# A minibinder for the trigger factor FKBP-type domain

Our target was the FKBP-type PPIase domain of trigger factor from Francisella tularensis subsp. novicida.

Target sequence: DDKVTIDFVGKKDGEAFEGGTANDTDVIIGSGQMIPGFEDGIIGMKKGEQKTITVTFPQDYQNKDLAGAETTFDITVKKIQQAELP

Starting binder: GPSLAAFDFRFLSADLYDLEKLRRVRAVFRELLRRRVSPRDIRRFLREARKRFSAPAQYALDRMVRRMRRQ

A model of the two together, with the target as the first chain:
């Protein structure tokens, strides 16, 4: 369960949307804390790497403007902290 | 009856991991349900808690809420 610190900018139809931008956000891989596909998109990225991933918000997402929407997230990996074995 | 004024929303500070924020919201939500706090006050608490999450992170909060209401 590696911890990855990222910045991201989410866009729908080429435009940033509310709540889609965050800086210095910690994501624990495998935790399920993000929409499906988001964590999978950052697996294998290295410190300093930038990548654009495509993620579709779930159909049952509460915000109707985003529910079922295909979005992109421009992700920058700031730090990777590997899980230590006990 | 007791009000949401008894809960300190500062417990969801901006420097917490989203996963830790989720765990804290779950704990408070469970306590509110156990104490039979009004549905209106619970909805207000959850609305304020959602503001502490980015859009992609809010989904996990929403799923947690749905799961707990089914119990």
């Amino acid at each position: 369960d590696d911890k990855v610190t990222i910045d991201f900018v989410g866009k729908k139809d080429g435009e940033a949307f509310e709540g889609g931008t965050a800086n210095d956000t910690d994501v624990i891989i495998g935790s399920g804390q993000m929409i499906p596909g988001f964590e999978d998109g950052i697996i294998g990225m290295k410190k300093g790497e930038q990548k654009t991933i495509t993620v579709t918000f779930p159909q049952d997402y509460q915000n109707k403007d985003l529910a079922g929407a295909e979005t992109t997230f421009d992700i920058t990996v700031k730090k990777i902290q590997q899980a230590e074995l006990p | 009856g007791p009000s949401l004024a008894a809960f300190d929303f500062r417990f969801l500070s901006a420097d917490l991991y989203d996963l830790e924020k989720l765990r804290r919201v779950r704990a408070v939500f469970r306590e509110l349900l156990r104490r039979r706090v009004s549905p209106r006050d619970i909805r207000r608490f959850l609305r304020e808690a959602r503001k502490r999450f980015s859009a992609p992170a809010q989904y996990a909060l929403d799923r947690m809420v749905r799961r707990m209401r089914r119990q």

Every structure and binding outcome here is a computed prediction, with no measurement behind it.

## The hydrophobic patch and its rim

We began with Leu19His, Leu32Met and Phe53Leu in the binder. Predicted effect on affinity: strongly detrimental. Leu19, in the first helix, had rested against the target's Ile28 and Gln33, while the other two positions made no steady contact. The variant could not be placed reliably on the target, so the cause stayed open, and the starting design remained the current lead.

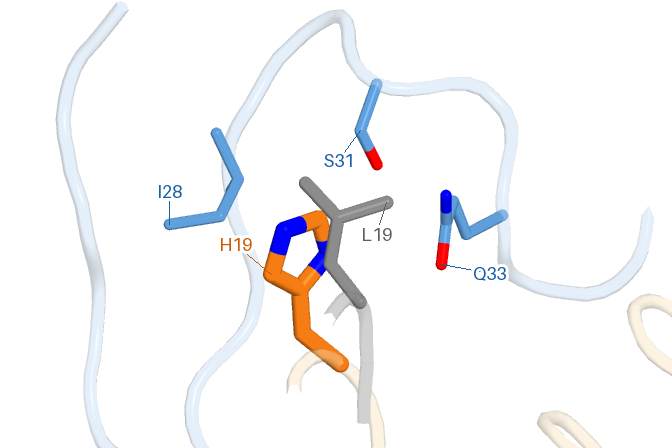
Leu19His near the target's Ile28 and Gln33, with the old side chain gray, the new one orange and target residues blue. Only one of the repeated predictions is pictured each time, with dashes for its possible hydrogen bonds; only those that persist from model to model count as bonds in the text.

Next came Ala55Gln, Pro56Gln and Asp62Gln, all in the third helix. It would seem from the prediction that they left affinity much lower. Pro56 had nestled among the target's Phe8, Met34, Ile35, Phe38 and Phe73, with Ala55 against target Gly19 and Phe57, and Asp62 against target Gln62. No dependable complex emerged, perhaps because long polar side chains suited that greasy patch poorly.

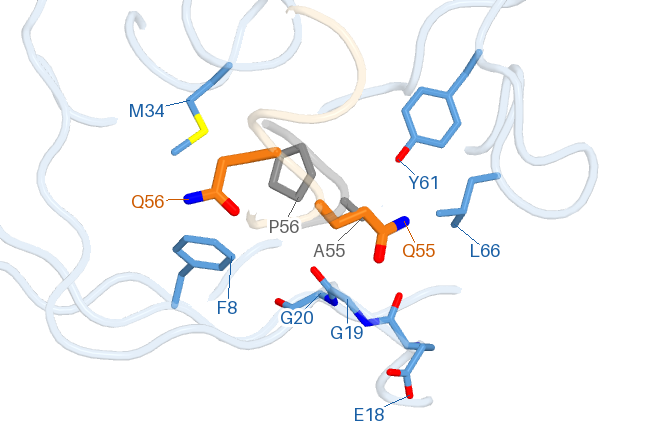
Pro56Gln and Ala55Gln laid onto the earlier pose, near target Phe8, Gly19 and Met34.

Leu19Met, Pro56Asn and Tyr59Asp were evaluated together, and the computed call on binding was unfavorable. The binder's Tyr59 had lain across the target's Ile35, Pro36, Pro58 and Tyr61. The new pose was uncertain, but trading both that ring and the proline for small polar groups plausibly gave up hydrophobic burial.

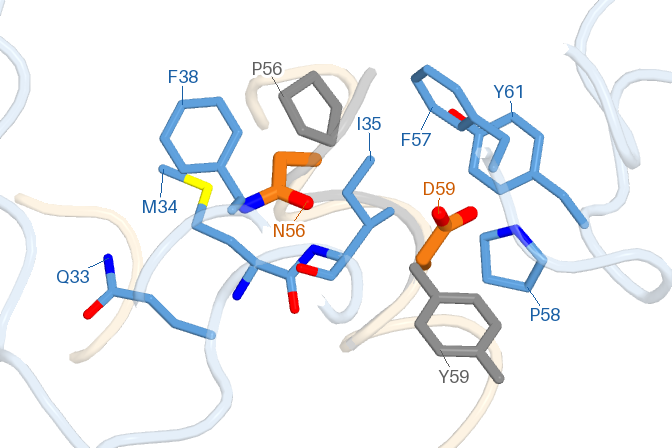
Pro56Asn and Tyr59Asp laid onto the earlier pose, near target Ile35, Phe38 and Tyr61.

With Ala55Ser, Pro56Val and Arg66Val, affinity was estimated to be lower than the current lead's, and the docking was unresolved. Valine kept position 56 hydrophobic, though without proline's ring shape and backbone rigidity. Serine added polarity beside the patch, and removing Arg66 took away a salt bridge to the target's Asp60. Any of these could have mattered.

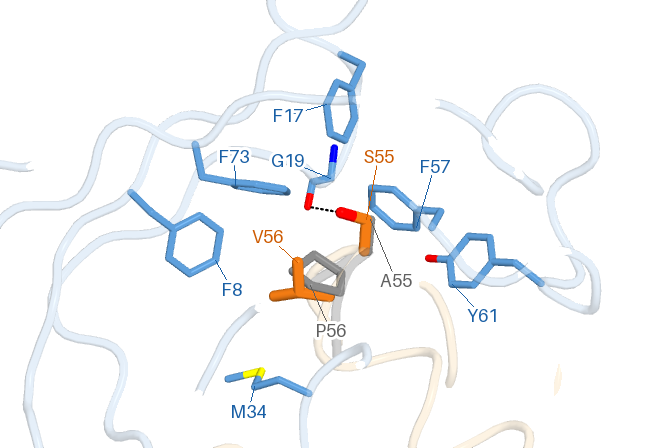
Pro56Val and Ala55Ser near target Phe8, Gly19 and Phe57.

For the binder carrying Leu19His, Gln58Phe and Asp62Ser, the modelled association was disfavored relative to the current lead. Gln58 had only grazed the target's Tyr61, and serine offered less reach than Asp62 toward target Gln62. Without a trustworthy structure, we could not tell whether the new phenylalanine found a partner.

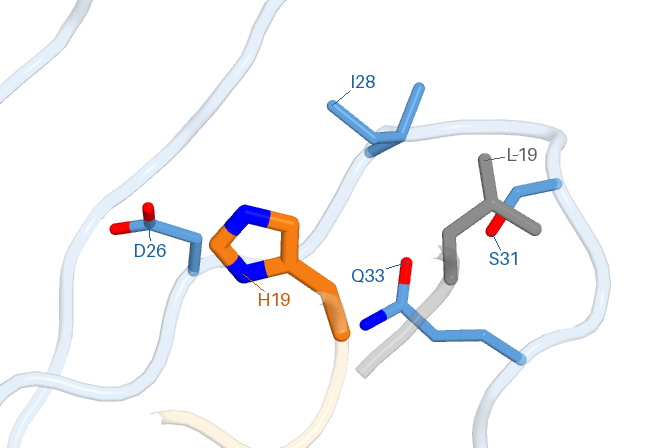
Leu19His near target Asp26, Ile28 and Gln33.

Then came Asp18Thr, Arg50Ser and Ala57Met. Expected effect on affinity: detrimental. The binder's Asp18 and Ala57 had both brushed the target's Gln33 and Met34, while Arg50, in the second helix, had hydrogen-bonded to target Gln62. Serine was probably too short for that bond, and methionine may have crowded the interface, but the binding geometry stayed unclear.

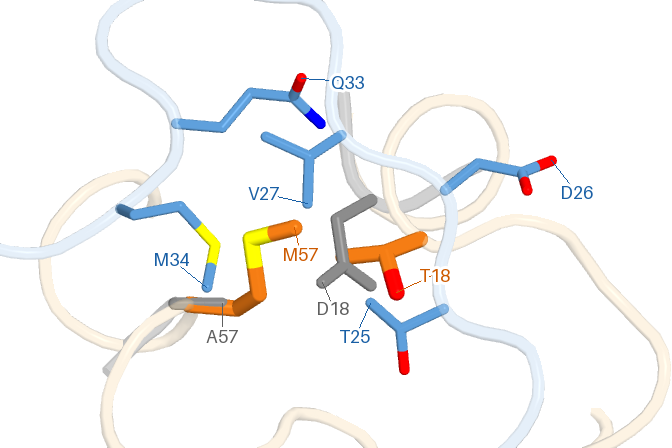
Ala57Met and Asp18Thr near target Thr25, Gln33 and Met34.

## Around the target's Asp26 and Tyr61

It would seem that Tyr17Gly, Leu19Arg and Phe53Leu left predicted affinity far lower. The binder's Tyr17, in a loop, had leaned on the target's Asp26, and arginine brought a charge to where Leu19 had met target Ile28. With no credible pose, the contacts could not explain the size of the drop.

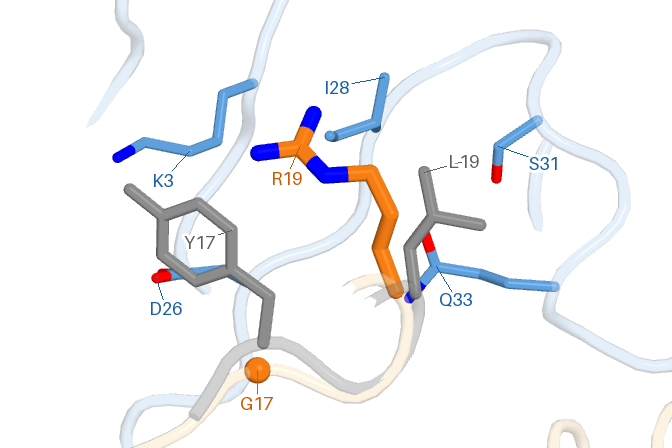
Leu19Arg and Tyr17Gly laid onto the earlier pose, near target Asp26 and Ile28.

For Leu19Tyr, Ala57Thr and Tyr59Asp, the computed verdict on binding was strongly unfavorable. Positions 19 and 57 both grew bulkier near the target's Gln33, and the variant found no well-defined placement. This was another loss involving aspartate at 59, consistent with the target's Ile35 and Pro36 preferring a ring to a charge.

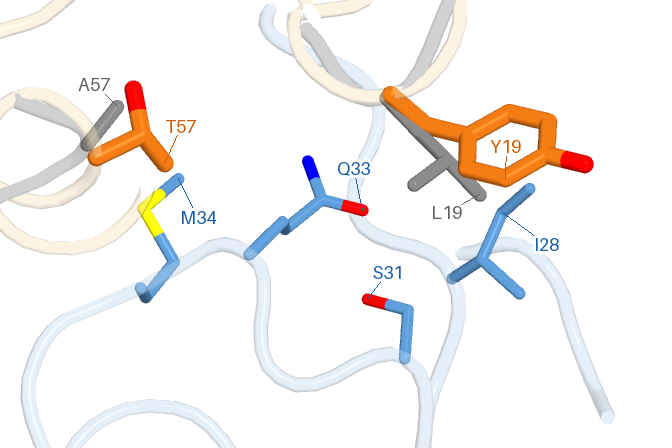
Leu19Tyr and Ala57Thr laid onto the earlier pose, near target Ile28, Gln33 and Met34.

The affinity of the Leu19Met, Ala55Glu and Tyr59Trp variant was estimated to fall below the current lead's. Ala55 had sat close enough to form backbone hydrogen bonds with the target's Gly19 and Tyr61. A charged glutamate might have disturbed that approach, or tryptophan might have outgrown the tyrosine's site. The model was too uncertain to decide.

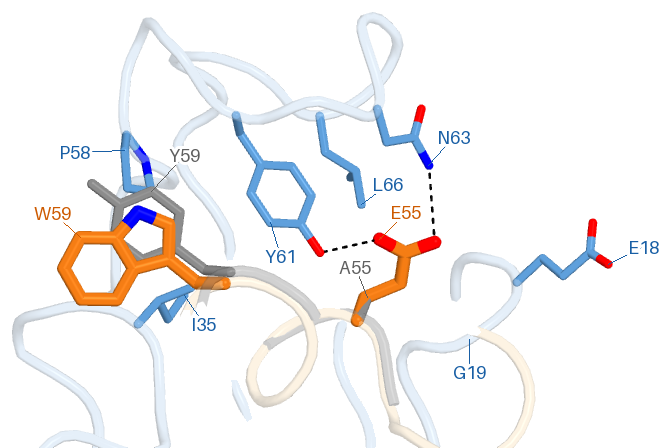
Ala55Glu and Tyr59Trp near target Gly19, Ile35 and Tyr61.

For the binder carrying Tyr17Thr, Asp18Pro and Ala55Val, predicted association was about on par with the current lead. Thr17 still met the target's Asp26, and Pro18 settled more firmly against target Thr25, Gln33 and Met34. Val55 kept alanine's backbone bonds and also reached target Phe17. However, the binder's Pro56 lost its packing with target Met34 and Ile35, and the Arg66 salt bridge disappeared. Gains and losses apparently cancelled, and the swaps were not kept.

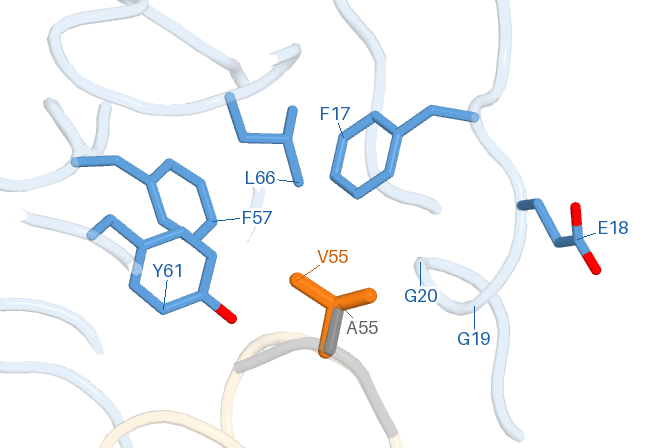
Ala55Val near target Phe17, Gly19, Phe57 and Tyr61.

Ser54Asn, Ala55Val and Tyr59Trp followed. Modelled effect on affinity: detrimental. The binder's Ser54, in the loop before the third helix, had touched the target's Phe8. Valine at 55 had just been accommodated, so suspicion fell on the larger residues at 54 and 59, or on the combination, though no reliable structure could confirm it.

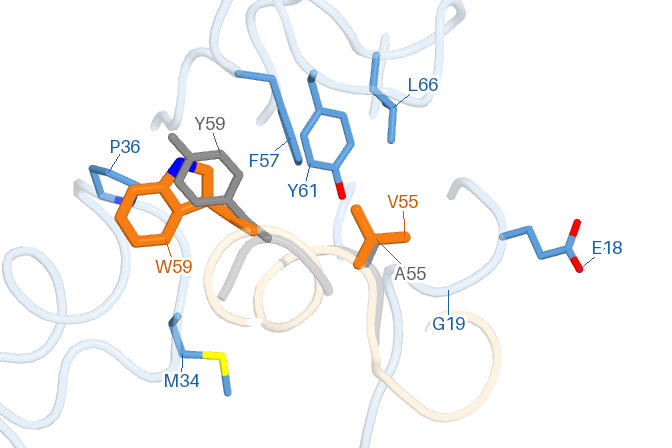
Ala55Val and Tyr59Trp near target Gly19, Pro36 and Tyr61.

It would seem that Asp18Tyr, Ala55Phe and Asp62Asn left computed affinity much lower. Small residues gave way to aromatic rings at two sites, and the charge beside the target's Gln62 was removed. The pose was indeterminate, but phenylalanine may well have been too big for Ala55's place against target Gly19.

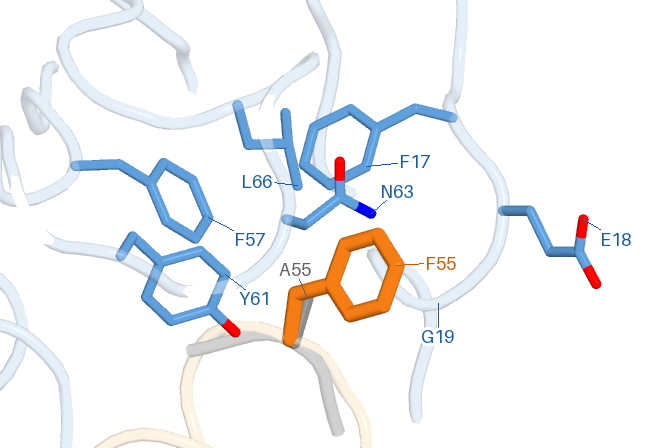
Ala55Phe near target Phe17, Gly19 and Phe57.

Tyr17Gly, Leu19His and Val25Ile were evaluated next, and the predicted call was favorable. Gly17 let go of the target's Asp26, His19 kept target Ile28 but not Gln33, and position 25 stayed out of steady contact. Elsewhere in the binder, Pro56 gained contact with target Phe57, while Tyr59 reached target Met34 and made a backbone hydrogen bond to target Tyr61. The Arg50 hydrogen bond and Arg66 salt bridge were lost.

Perhaps the third helix had seated better. Gly17 and His19 had each appeared in losing variants, so their value evidently depended on their company. This variant became the current lead, and all three swaps were carried forward.

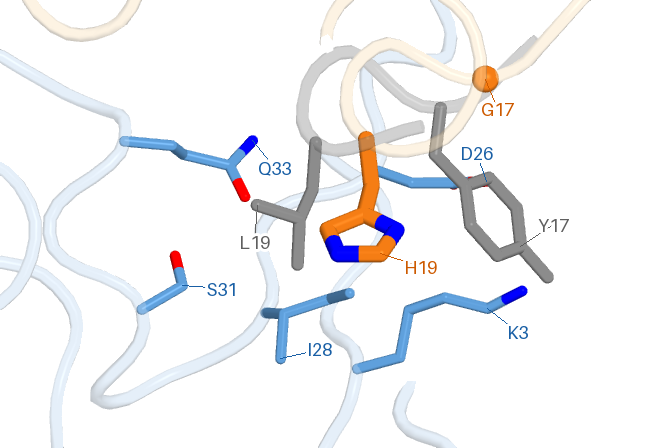
Leu19His and Tyr17Gly near target Asp26, Ile28 and Gln33.

## The third helix and its polar partners

With Ala55Ser, Asp62Ala and Arg63Gln, affinity was estimated to be far below that of the current lead. In that lead, Asp62 hydrogen-bonded to the target's Gln62, and Arg63 to the backbone of target Gly32. Alanine could not supply the first bond, and glutamine may have fallen short of the second. No convincing complex was obtained.

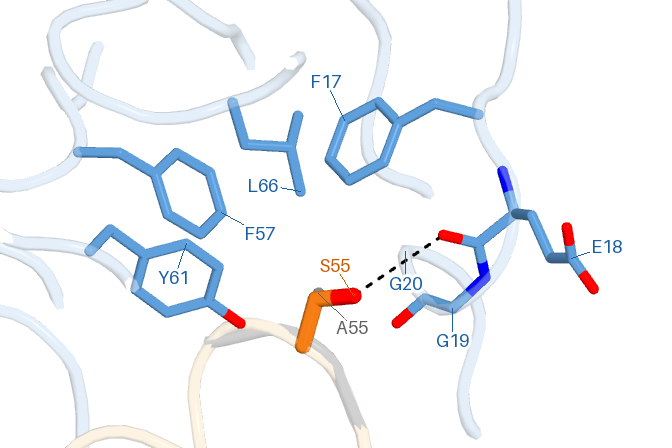
Ala55Ser near target Gly19, Phe57 and Tyr61.

For the binder carrying Asp18Gly, Arg50Ile and Gln58His, the expected association was strongly disfavored, and its placement was doubtful. Asp18 had lightly touched the target's Thr25 and Gln33, Gln58 had skimmed target Tyr61, and Arg50 had lain against target Gln62. Such modest contacts did not readily explain so large a loss, although glycine may have loosened the first helix.

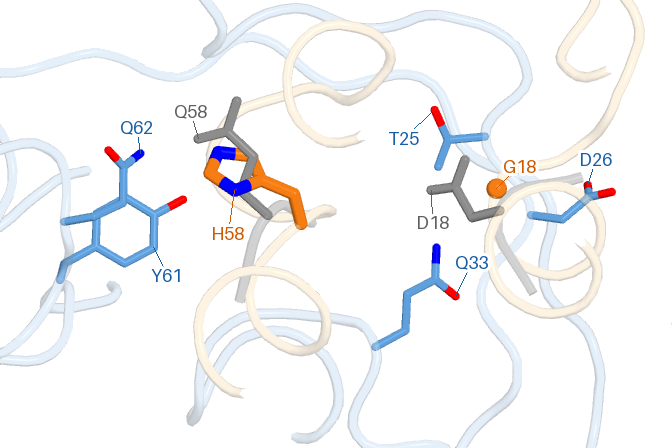
Asp18Gly and Gln58His near target Thr25, Gln33 and Tyr61.

Then came Tyr59Glu, Ala60Leu and Asp62Leu. Predicted effect on affinity: strongly detrimental. An acid again replaced the tyrosine covering the target's Ile35 and Pro36. Ala60 had sat backbone to backbone with target Gln33, probably leaving little room for leucine, and Leu62 had no polar group for target Gln62. With the docking unsettled, each remained a suspect.

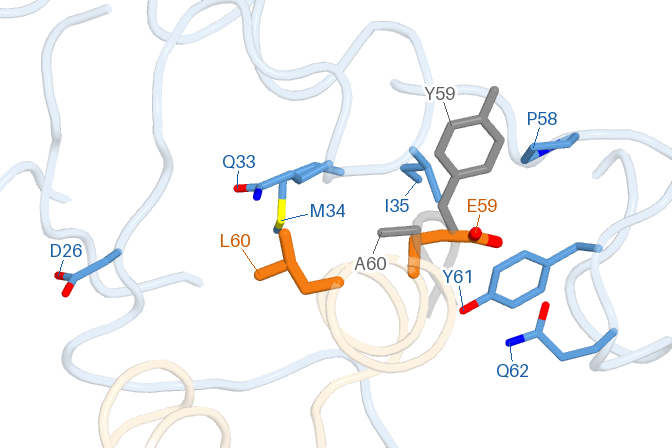
Tyr59Glu and Ala60Leu near target Gln33, Ile35 and Tyr61.

It would seem that Ala55Leu, Gln58Glu and Asp62Asn left modelled affinity far lower. Leucine added bulk at the close approach to the target's Gly19, and the other swaps moved a negative charge along the helix, from beside target Gln62 to beside target Tyr61. No secure pose was available to separate these effects.

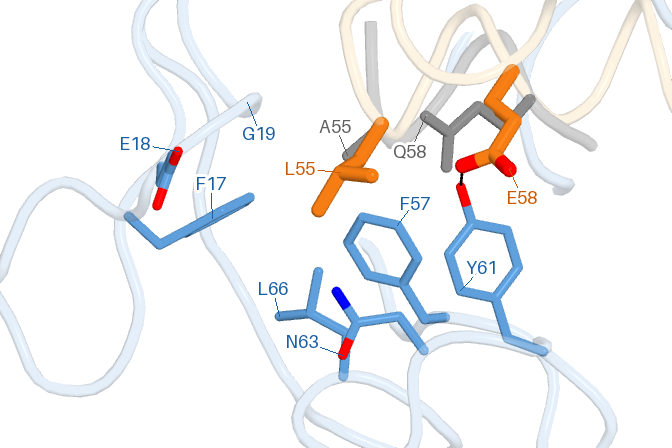
Ala55Leu and Gln58Glu near target Gly19, Phe57 and Tyr61.

Phe53Leu, Ala60Ser and Val65Glu were assessed together, and the computed call was strongly favorable. Ser60 hydrogen-bonded to the backbone of the target's Gln33, where alanine had offered packing and a backbone bond. Glu65 merely brushed target Gln62, and position 53 still made no steady contact. Farther away, the binder's Asp18 gained hydrogen bonds to target Thr25, and His19 paired backbones with target Asp26, while Pro56 and Tyr59 gave up their recently added contacts.

We could infer that the binder had shifted to engage the target's strand, but no single swap could take the credit, and Phe53Leu had also featured in large losses. All three were retained in what was now the current lead.

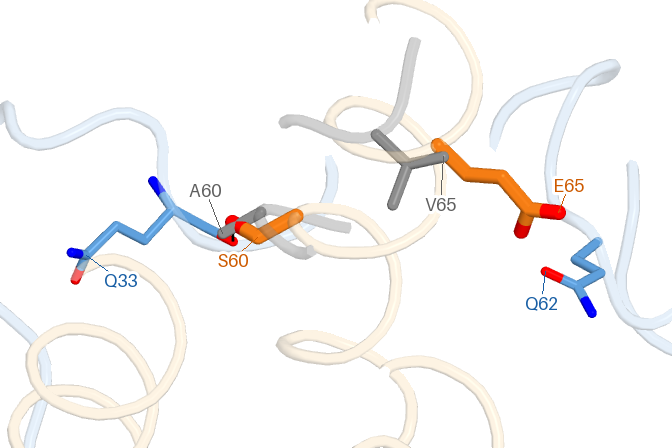
Ala60Ser and Val65Glu near target Gln33 and Gln62.

With Glu20Asp, Leu22Ile and Ala55Leu, affinity was estimated to be much lower than the current lead's. Where Glu20 had grazed the target's Asp26, Asp20 brought a like charge close to it, and Ile22 simply kept leucine's contact with target Gln33. Leu55 held its backbone bonds but exchanged target Phe57 for Phe17 and Leu66.

The binder's Tyr59, Ser60 and Asp62 picked up contacts. However, its His19 lost the backbone pairing with target Asp26, its Gln58 lost a hydrogen bond to target Tyr61, and its Arg50 no longer lay against target Gln62. Repulsion and extra bulk may both have displaced the binder, and the swaps were dropped.

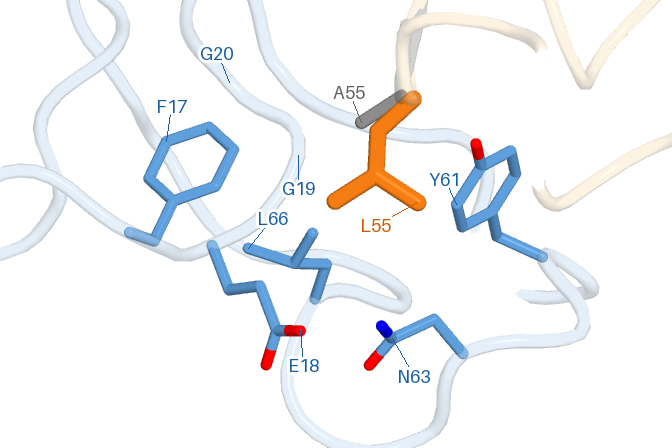
Ala55Leu near target Phe17, Gly19 and Leu66.

## The whole interface

The best design overall carried Tyr17Gly, Leu19His, Val25Ile, Phe53Leu, Ala60Ser and Val65Glu. It was predicted to bind far better than the start, with a confidently modelled interface.

Final binder: GPSLAAFDFRFLSADLGDHEKLRRIRAVFRELLRRRVSPRDIRRFLREARKRLSAPAQYSLDRMERRMRRQ

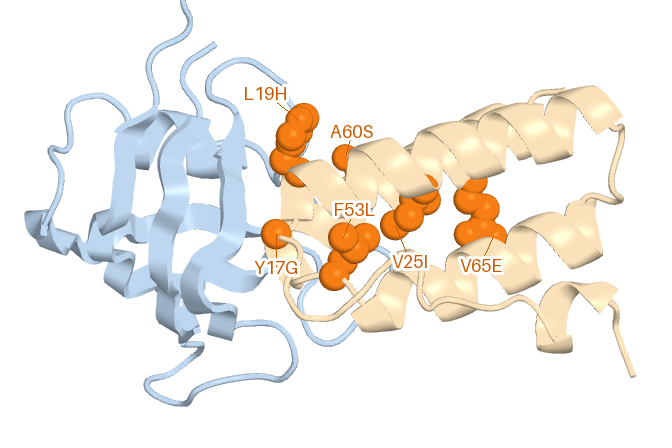
The final complex, with the target pale blue, the binder pale orange and side chains that differ from the start as orange spheres.

So what did this target want? Since the swaps always came in groups, these preferences are inferences. The predictions favored an anchor at the start of the binder's third helix: Pro56 among the target's Phe8, Met34, Ile35, Phe38 and Phe73, and Tyr59 across target Ile35, Pro36, Pro58 and Tyr61. Every variant replacing either lost ground. Binder position 55 favored a small nonpolar side chain beside target Gly19, with alanine retained and valine tolerated in one setting.

Around that anchor, the predictions favored hydrogen-bonding residues. The binder's Asp18 and His19 engaged the target's strand at Thr25 and Asp26, with the histidine also covering target Ile28. A small Ser60 bonded to target Gln33, Gln58 to target Tyr61, Arg50 and Asp62 to target Gln62, and Arg63 to target Gly32, while Arg66 formed a salt bridge with target Asp60.

The predictions argued against bulky or polar side chains at binder position 55, acids or tryptophan at 59, removing the aspartate at 62, and crowding the target's Asp26 with another negative charge.